Designing a minibinder against the protease Prp

This site posed a problem of mixed chemistry. A helix and a neighboring strand presented greasy side chains among hydroxyls, amides, exposed backbone and charges of both signs, so a binder had to cover the nonpolar surface without stranding the polar groups. The target was the ribosomal processing cysteine protease Prp from Erysipelotrichaceae. All structures here were modeled, and every effect on binding is a prediction drawn from them.

Target sequence: MVKVNVKHKENKVISLTMKGHADFAEEGQDLVCAGASSIVVGMMNALGEMAPETCDFLMKKGHVEILVKKVCDHNQILLEALIYQLKTLQETYSQYITIIEQEV

Starting binder: SVDDEIKEIIQEIVRLLRENNGKLTDEQIEKLMDKAQEIYDKSNVPQRAIILRIWTILDILDLAQ

Computed backbone of the complex, before any changes:
């Protein structure tokens, strides 16, 4: 199962973590893993280009993290779009992806 | 230098792809991602942009196999 954890502070996205997107143990999960990975990794590249120096990234096999170092309009719009895209994927494949949002 | 390390990881990826008919093993992908993370942590902004592209390639290769 792909697990996404989003942390908010004062209604701003400050981090996103995704795990399990490289685990193809279940039938049908390979499509969700590919979709979720493409969404997150593509947005990491967009954040690096459109909001440089505002985020730090970690990328390991089956584990990615986005940490917001400095909140700005560009990274918030991009991160909100990222979360929306993952929720769109979840609407069709709810048994394969879970998204948890929490305020810190 | 960090630029030299970036050139070296790119050359290693190319070498491995040539040796393995366009594929990487799960273990090779994991090691390359870990190495790319080490370089990323000591990189400046333009160097980090290159590492993000390396990560994208490794992710695509992992998914395609």
């Amino acid at each position: 199962m792909v697990k996404v954890n989003v942390k908010h502070k004062e209604n701003k996205v400050i981090s996103l973590t995704m795990k399990g997107h490289a685990d193809f143990a279940e039938e049908g999960q390979d499509l969700v893993c590919a979709g979720a990975s493409s969404i997150v990794v593509g947005m990491m590249n967009a954040l690096g280009e459109m909001a440089p120096e505002t985020c730090d990234f970690l990328m390991k096999k089956g584990h990615v993290e986005i940490l917001v170092k400095k909140v700005c309009d560009h990274n918030q719009i991009l991160l909100e779009a990222l979360i929306y895209q993952l929720k769109t994927l979840q609407e069709t494949y709810s048994q394969y992806i879970t998204i948890i949002e929490q305020e810190v | 230098s960090v630029d030299d390390e970036i050139k070296e990881i790119i050359q290693e990826i190319v070498r491995l792809l040539r040796e393995n008919n366009g594929k990487l093993t799960d273990e090779q992908i994991e090691k390359l991602m870990d190495k790319a993370q080490e370089i990323y942590d000591k990189s400046n902004v333009p160097q980090r942009a290159i590492i993000l592209r390396i990560w994208t390639i490794l992710d695509i290769l992992d998914l395609a196999q």

The binder had three helices. Helix 2 lay along the target's strand around F57 and M59, while helix 3 spanned that strand and the target helix bearing S37, V41 and N45. All swaps were made in the binder, and each trial was compared with the parent, the best design up to that point.

Trial 1. D26L, R53E and D59I replaced residues that formed salt bridges with the target's K61 and E49 and a hydrogen bond to its S37, respectively. The predicted outcome for engagement of the target was a large loss. No reliable pose emerged. All three polar pairings were chemically ruled out at once, so none could be singled out.

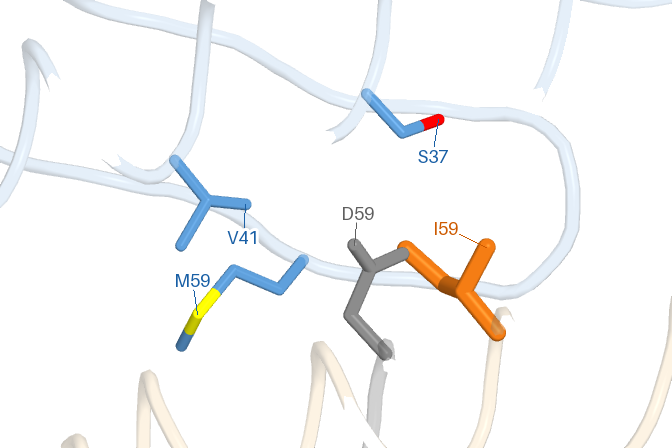
Close-up of D59I with target S37, V41 and M59; the old side chain is gray, the new one orange and the target's residues blue. Each close-up shows one of several predicted models, with close polar atoms joined by dashes; some don't hold up in repeat predictions, and the text doesn't count them.

Trial 2. D26K alone reversed the charge of the helix 2 aspartate paired with target K61. In this variant, predicted recognition of the target was poorer than in the parent. The model did not settle on a placement, but repulsion between the two lysines seemed the likely cause.

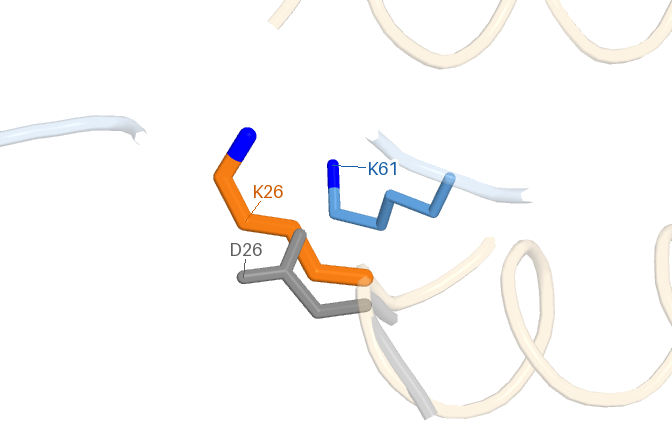
Close-up of D26K with target K61.

Trial 3. R53L and W55Y changed two helix 3 residues, the arginine paired with target E49 and the tryptophan resting on target F57 and M59. Together they yielded a much looser predicted binder, with no dependable pose. Either the missing charge or the smaller aromatic ring could have been responsible.

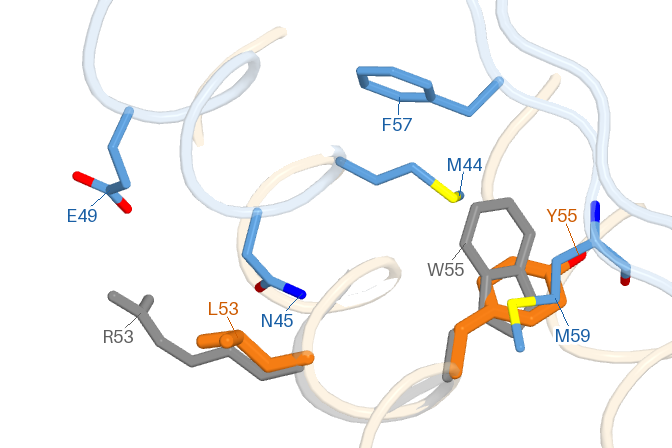
Close-up of R53L and W55Y, laid onto the earlier design's pose, with target M44, N45, E49, F57 and M59.

Trial 4. D59E lengthened the acid that bonded to target S37, and D62R reversed the charge that paired with target K61. The computed outcome was a large loss, and the binding geometry was uncertain. Glutamate may have overshot the serine, while arginine would have faced a like charge.

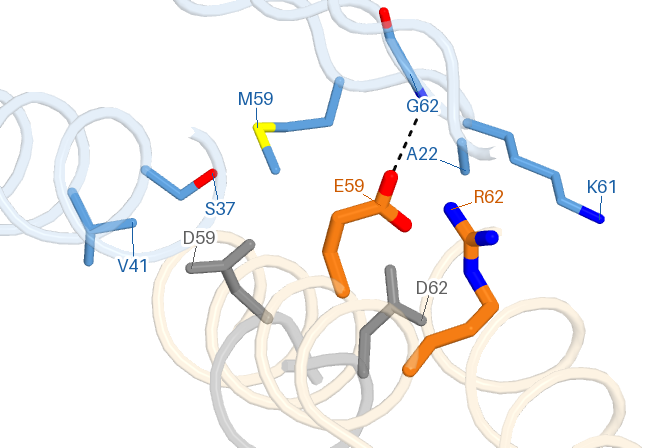
Close-up of D59E and D62R with target S37, V41, M59 and K61.

Trial 5. Q37M replaced the helix 2 glutamine that hydrogen-bonded to the backbone of target F57 and M59, and D62Q neutralized a partner of target K61. Modeled recognition was far poorer than in the parent, without a trustworthy pose. Methionine could not reproduce the amide's backbone bonds, and glutamine could not form a salt bridge, so both swaps were suspect.

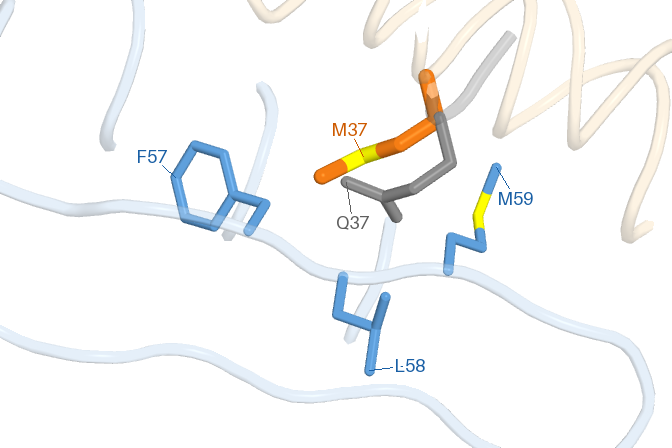
Close-up of Q37M with target F57, L58 and M59.

Trial 6. M33W enlarged the helix 2 residue lying against target K60 and K61, while D62Q again removed the acid beside that K61. The pair was predicted to yield a much looser binder, and the complex was poorly defined. The indole may have been too bulky, although the missing salt bridge could have sufficed.

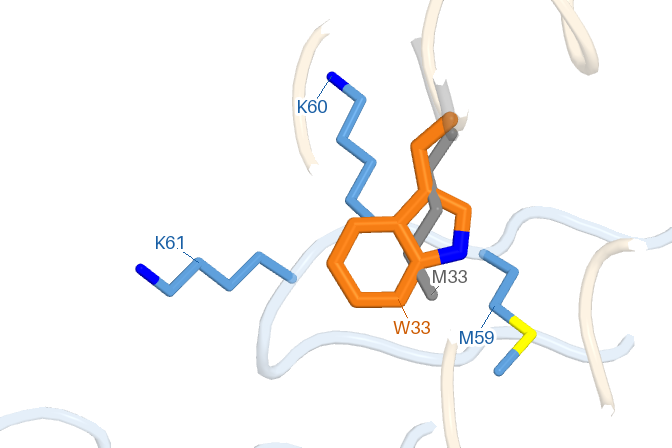
Close-up of M33W with target M59, K60 and K61.

Trial 7. M33Y put a tyrosine at that same position beside target K60 and K61, along with R18K in helix 1 and P46E in helix 3, where neither old residue made steady contact. The predicted outcome was an improvement, and all three swaps were carried forward. The tyrosine kept both lysine contacts and added target M59, while the binder's D59 gained target V41. Broader packing by the ring was a plausible reason, though the other two swaps might have helped through the binder's own fold.

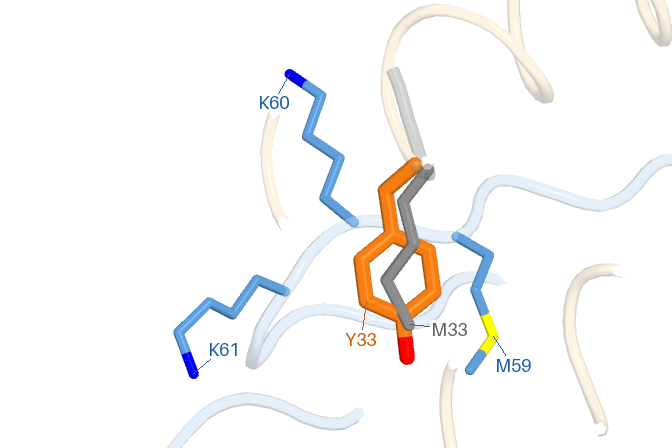
Close-up of M33Y with target M59, K60 and K61.

Trial 8. D26N and D59N turned two acids into amides, the first paired with target K61 and the second bonded to target S37 beside V41 and M59. Predicted recognition improved over the parent, and both were kept. N26 now hydrogen-bonded to the lysine, N59 retained the serine bond, and the backbone of binder L52 gained a bond to target N45. A neutral amide was probably easier than a carboxylate to bury beside valine, although neither swap was tested alone.

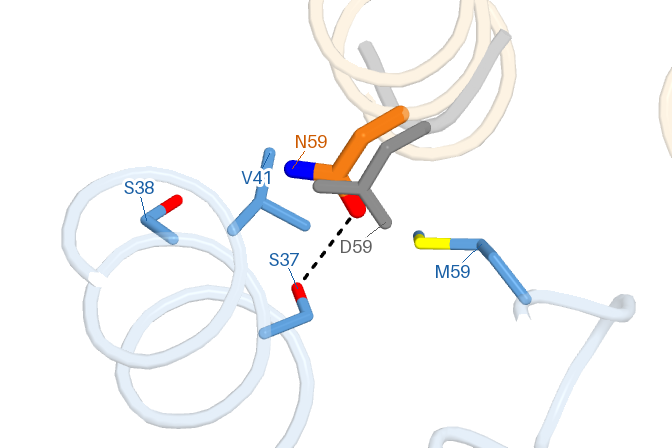
Close-up of D59N with target S37, S38, V41 and M59.

Trial 9. W55Y shrank the ring covering target M44, F57 and M59, and N59H replaced the amide bonded to target S37. The swaps yielded a far looser binder in the model. Tyrosine reached only target M59, histidine bonded to target S38 instead, and the backbone bond from binder L52 disappeared. Poorer coverage of the hydrophobic patch and a rearranged polar contact could both have contributed.

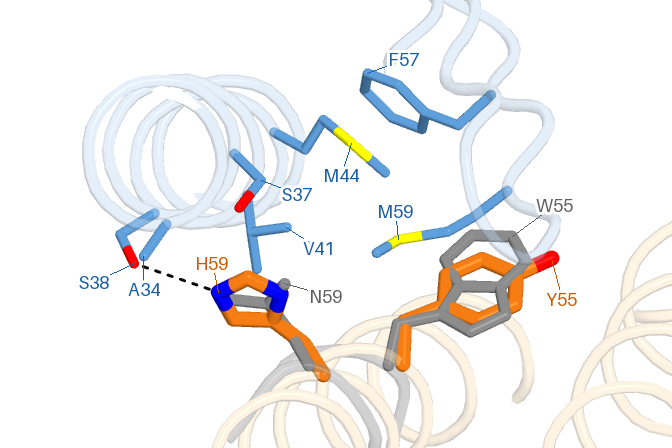
Close-up of N59H and W55Y with target S37, S38, V41, M44, F57 and M59.

Trial 10. Q37L removed the amide that held the backbone of target F57 and M59, and D62Y removed the acid paired with target K61. The computed outcome was a large loss. Leucine still touched target L58, and tyrosine lay against target A22 and K61, but the backbone bonds and salt bridge were gone. Nonpolar contact apparently did not compensate for them.

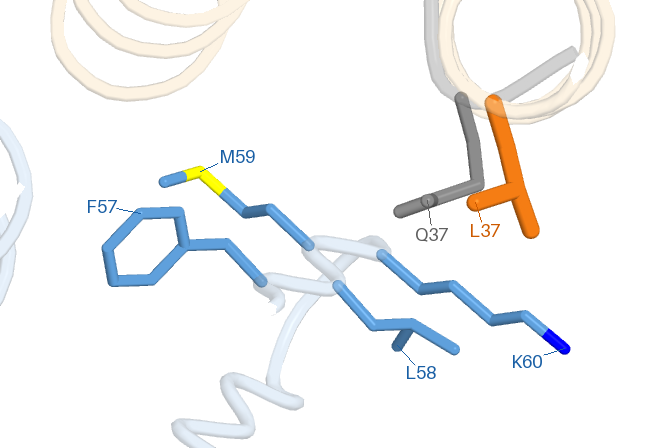
Close-up of Q37L with target F57, L58, M59 and K60.

Trial 11. L52F enlarged the helix 3 leucine on target M44 and F57, N59D restored the acid at target S37, and D62I removed the one at target K61. Predicted recognition was far poorer than in the parent. With three contacts altered and no credible pose, the cause remained unresolved.

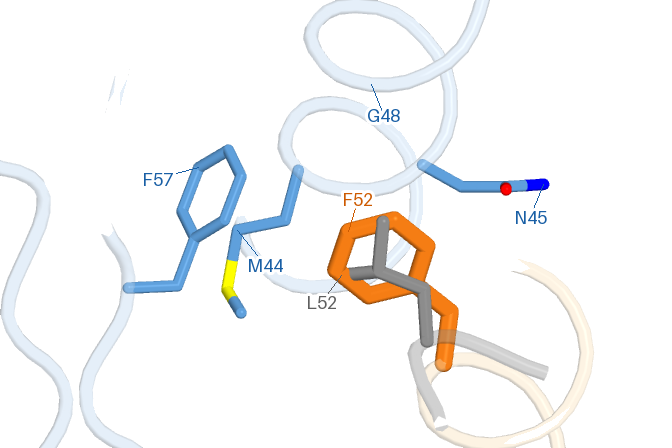
Close-up of L52F with target M44, N45, G48 and F57.

Trial 12. L63M alone changed the leucine near the end of helix 3 that touched target A34. It yielded a tighter predicted binder and became the parent. Methionine kept that contact and reached target C33 as well, presumably because its unbranched chain extended farther. The gain came even though binder N26 lost its hydrogen bond to target K61.

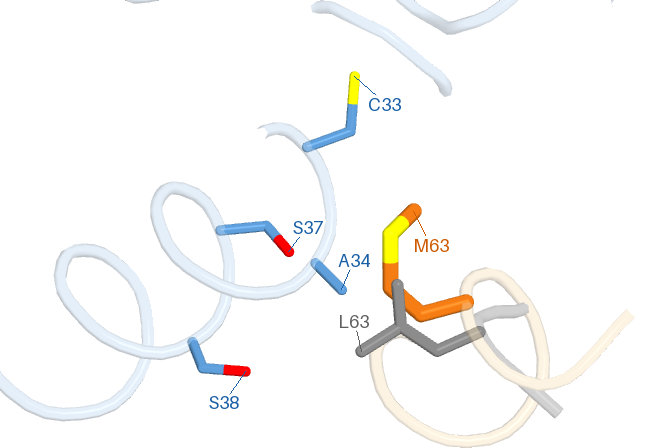
Close-up of L63M with target C33, A34, S37 and S38.

Trial 13. Y33V shrank the residue over target M59, K60 and K61, Y40H replaced a tyrosine that touched target F57 and bonded to its backbone, and R48Q neutralized the partner of target D56. The modeled outcome was a large loss. Valine kept the same neighbors, but the backbone bond and salt bridge vanished, the binder shifted, and its L52 left target F57. These anchors had probably held the helices in register together.

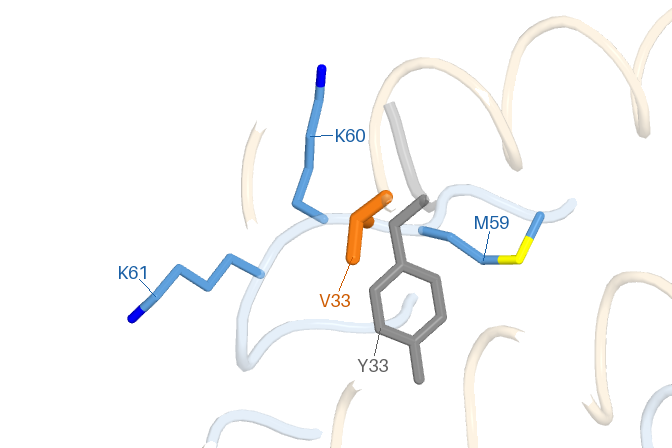
Close-up of Y33V with target M59, K60 and K61.

Trial 14. N21G changed a loop residue with no steady target contact, and M63I replaced the methionine on target C33 and A34. Computed recognition was poorer than in the parent. Isoleucine touched only the alanine, as leucine had. That fitted a need for reach, though glycine might also have loosened the loop.

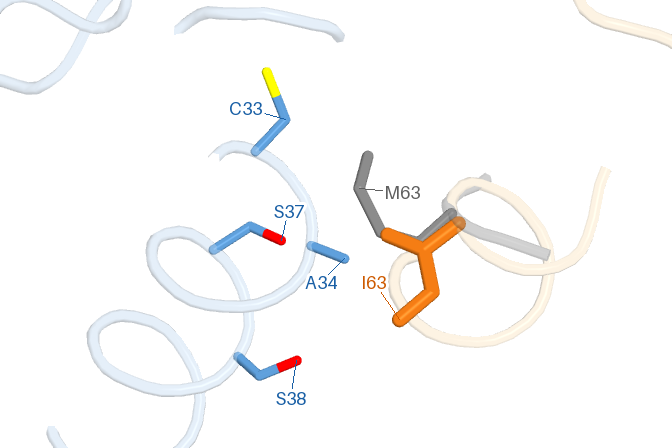
Close-up of M63I with target C33, A34, S37 and S38.

Trial 15. L52G deleted the side chain lying on target M44, N45 and F57, while N59H replaced the amide at target S37. The combination was predicted to yield a much looser binder. Glycine only grazed target N45, probably leaving a cavity. Histidine bonded to target S37 and S38, but binder T56 and M63 lost target V41 and C33, respectively.

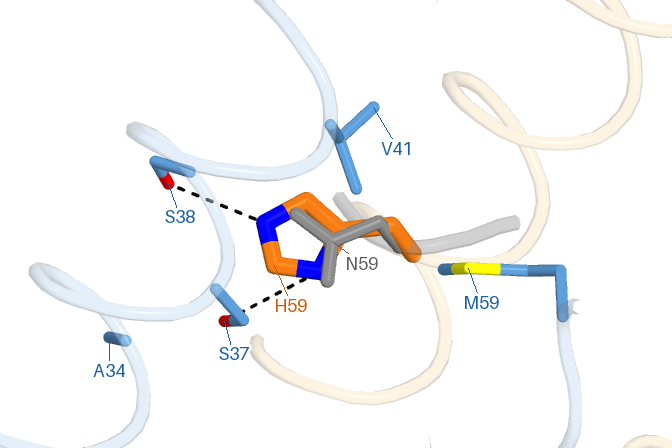
Close-up of N59H with target A34, S37, S38, V41 and M59.

Trial 16. Q11E changed a helix 1 residue with no steady target contact, and N59H again replaced the asparagine bonded to target S37. The predicted outcome was a large loss. Histidine bonded to target S38 instead, while binder L52 lost its backbone bond and M63 lost target C33. All three variants with this histidine had lost neighboring contacts, suggesting that the ring displaced helix 3.

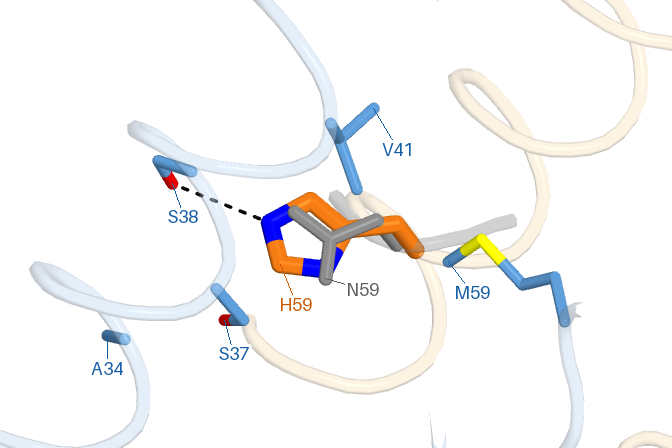
Close-up of N59H with target A34, S37, S38, V41 and M59.

Trial 17. R53K and L61F changed two helix 3 residues, an arginine that by now only brushed target N45 and a leucine without steady target contact. Predicted recognition improved over the parent, and both were retained. Lysine likewise only brushed that asparagine, and phenylalanine made no lasting contact, so the interface did not explain the gain.

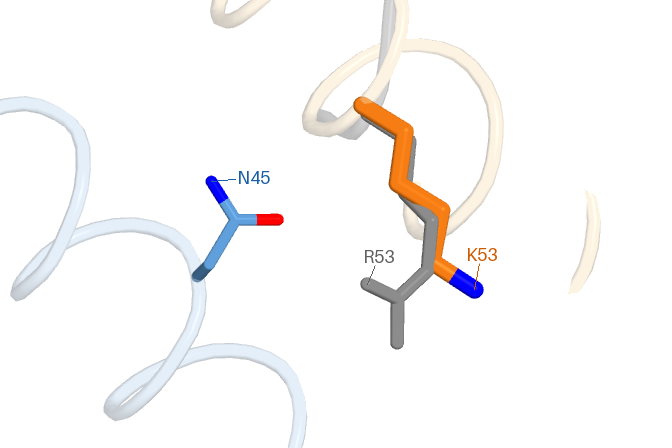
Close-up of R53K with target N45.

Trial 18. Y33L replaced the ring over target M59, K60 and K61, and L52F enlarged the leucine on target M44, N45 and F57. They yielded a far looser predicted binder. L33 kept the same neighbors, whereas F52 exchanged target M44 for G48 and lost the backbone bond to N45. Binder T56 also left target V41, hinting that phenylalanine fitted poorly, although losing the tyrosine may have mattered too.

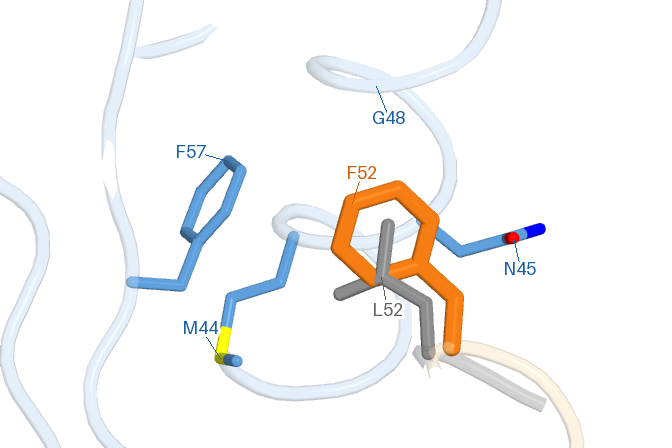
Close-up of L52F with target M44, N45, G48 and F57.

The best design was that of trial 17, carrying R18K, D26N, M33Y, P46E, R53K, D59N, L61F and L63M. Its interface was modeled with confidence, and its predicted binding was far better than that of the starting binder.

Final binder: SVDDEIKEIIQEIVRLLKENNGKLTNEQIEKLYDKAQEIYDKSNVEQRAIILKIWTILNIFDMAQ

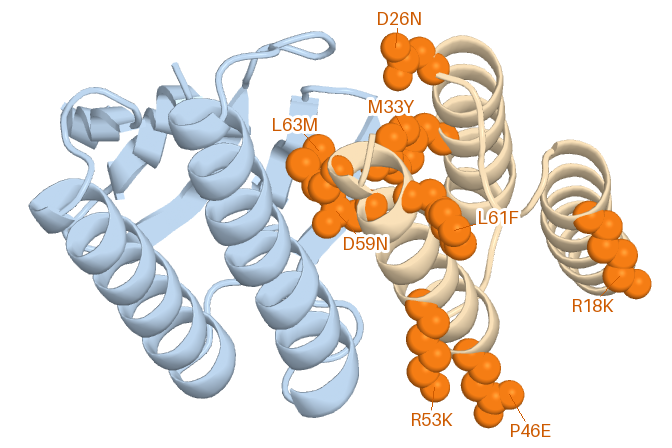
The whole final complex, with the target pale blue, the binder pale orange and the side chains that differ from the start as orange spheres.

The predictions favored a well-fitted hydrophobic center, with binder L52 and W55 over target M44 and F57, and binder T56 against target V41 and N45. Along the target's strand, they favored hydrogen-bonding side chains at binder Q37 and Y40 to meet the backbone, and a tyrosine at 33 over target M59, K60 and K61. Toward the end of helix 3, they favored a small neutral amide at 59 for target S37 and a long, flexible methionine at 63 for target C33 and A34. Salt bridges from binder R48 to target D56 and from binder D62 to target K61 flanked the center, while neutral asparagine served at 26.

The models argued against lysine at binder position 26, histidine at 59, glycine or phenylalanine at 52, tyrosine at 55, nonpolar replacements at 37 and giving up the acid at 62. Only the first was tested alone, so the others remain inferences from combined swaps.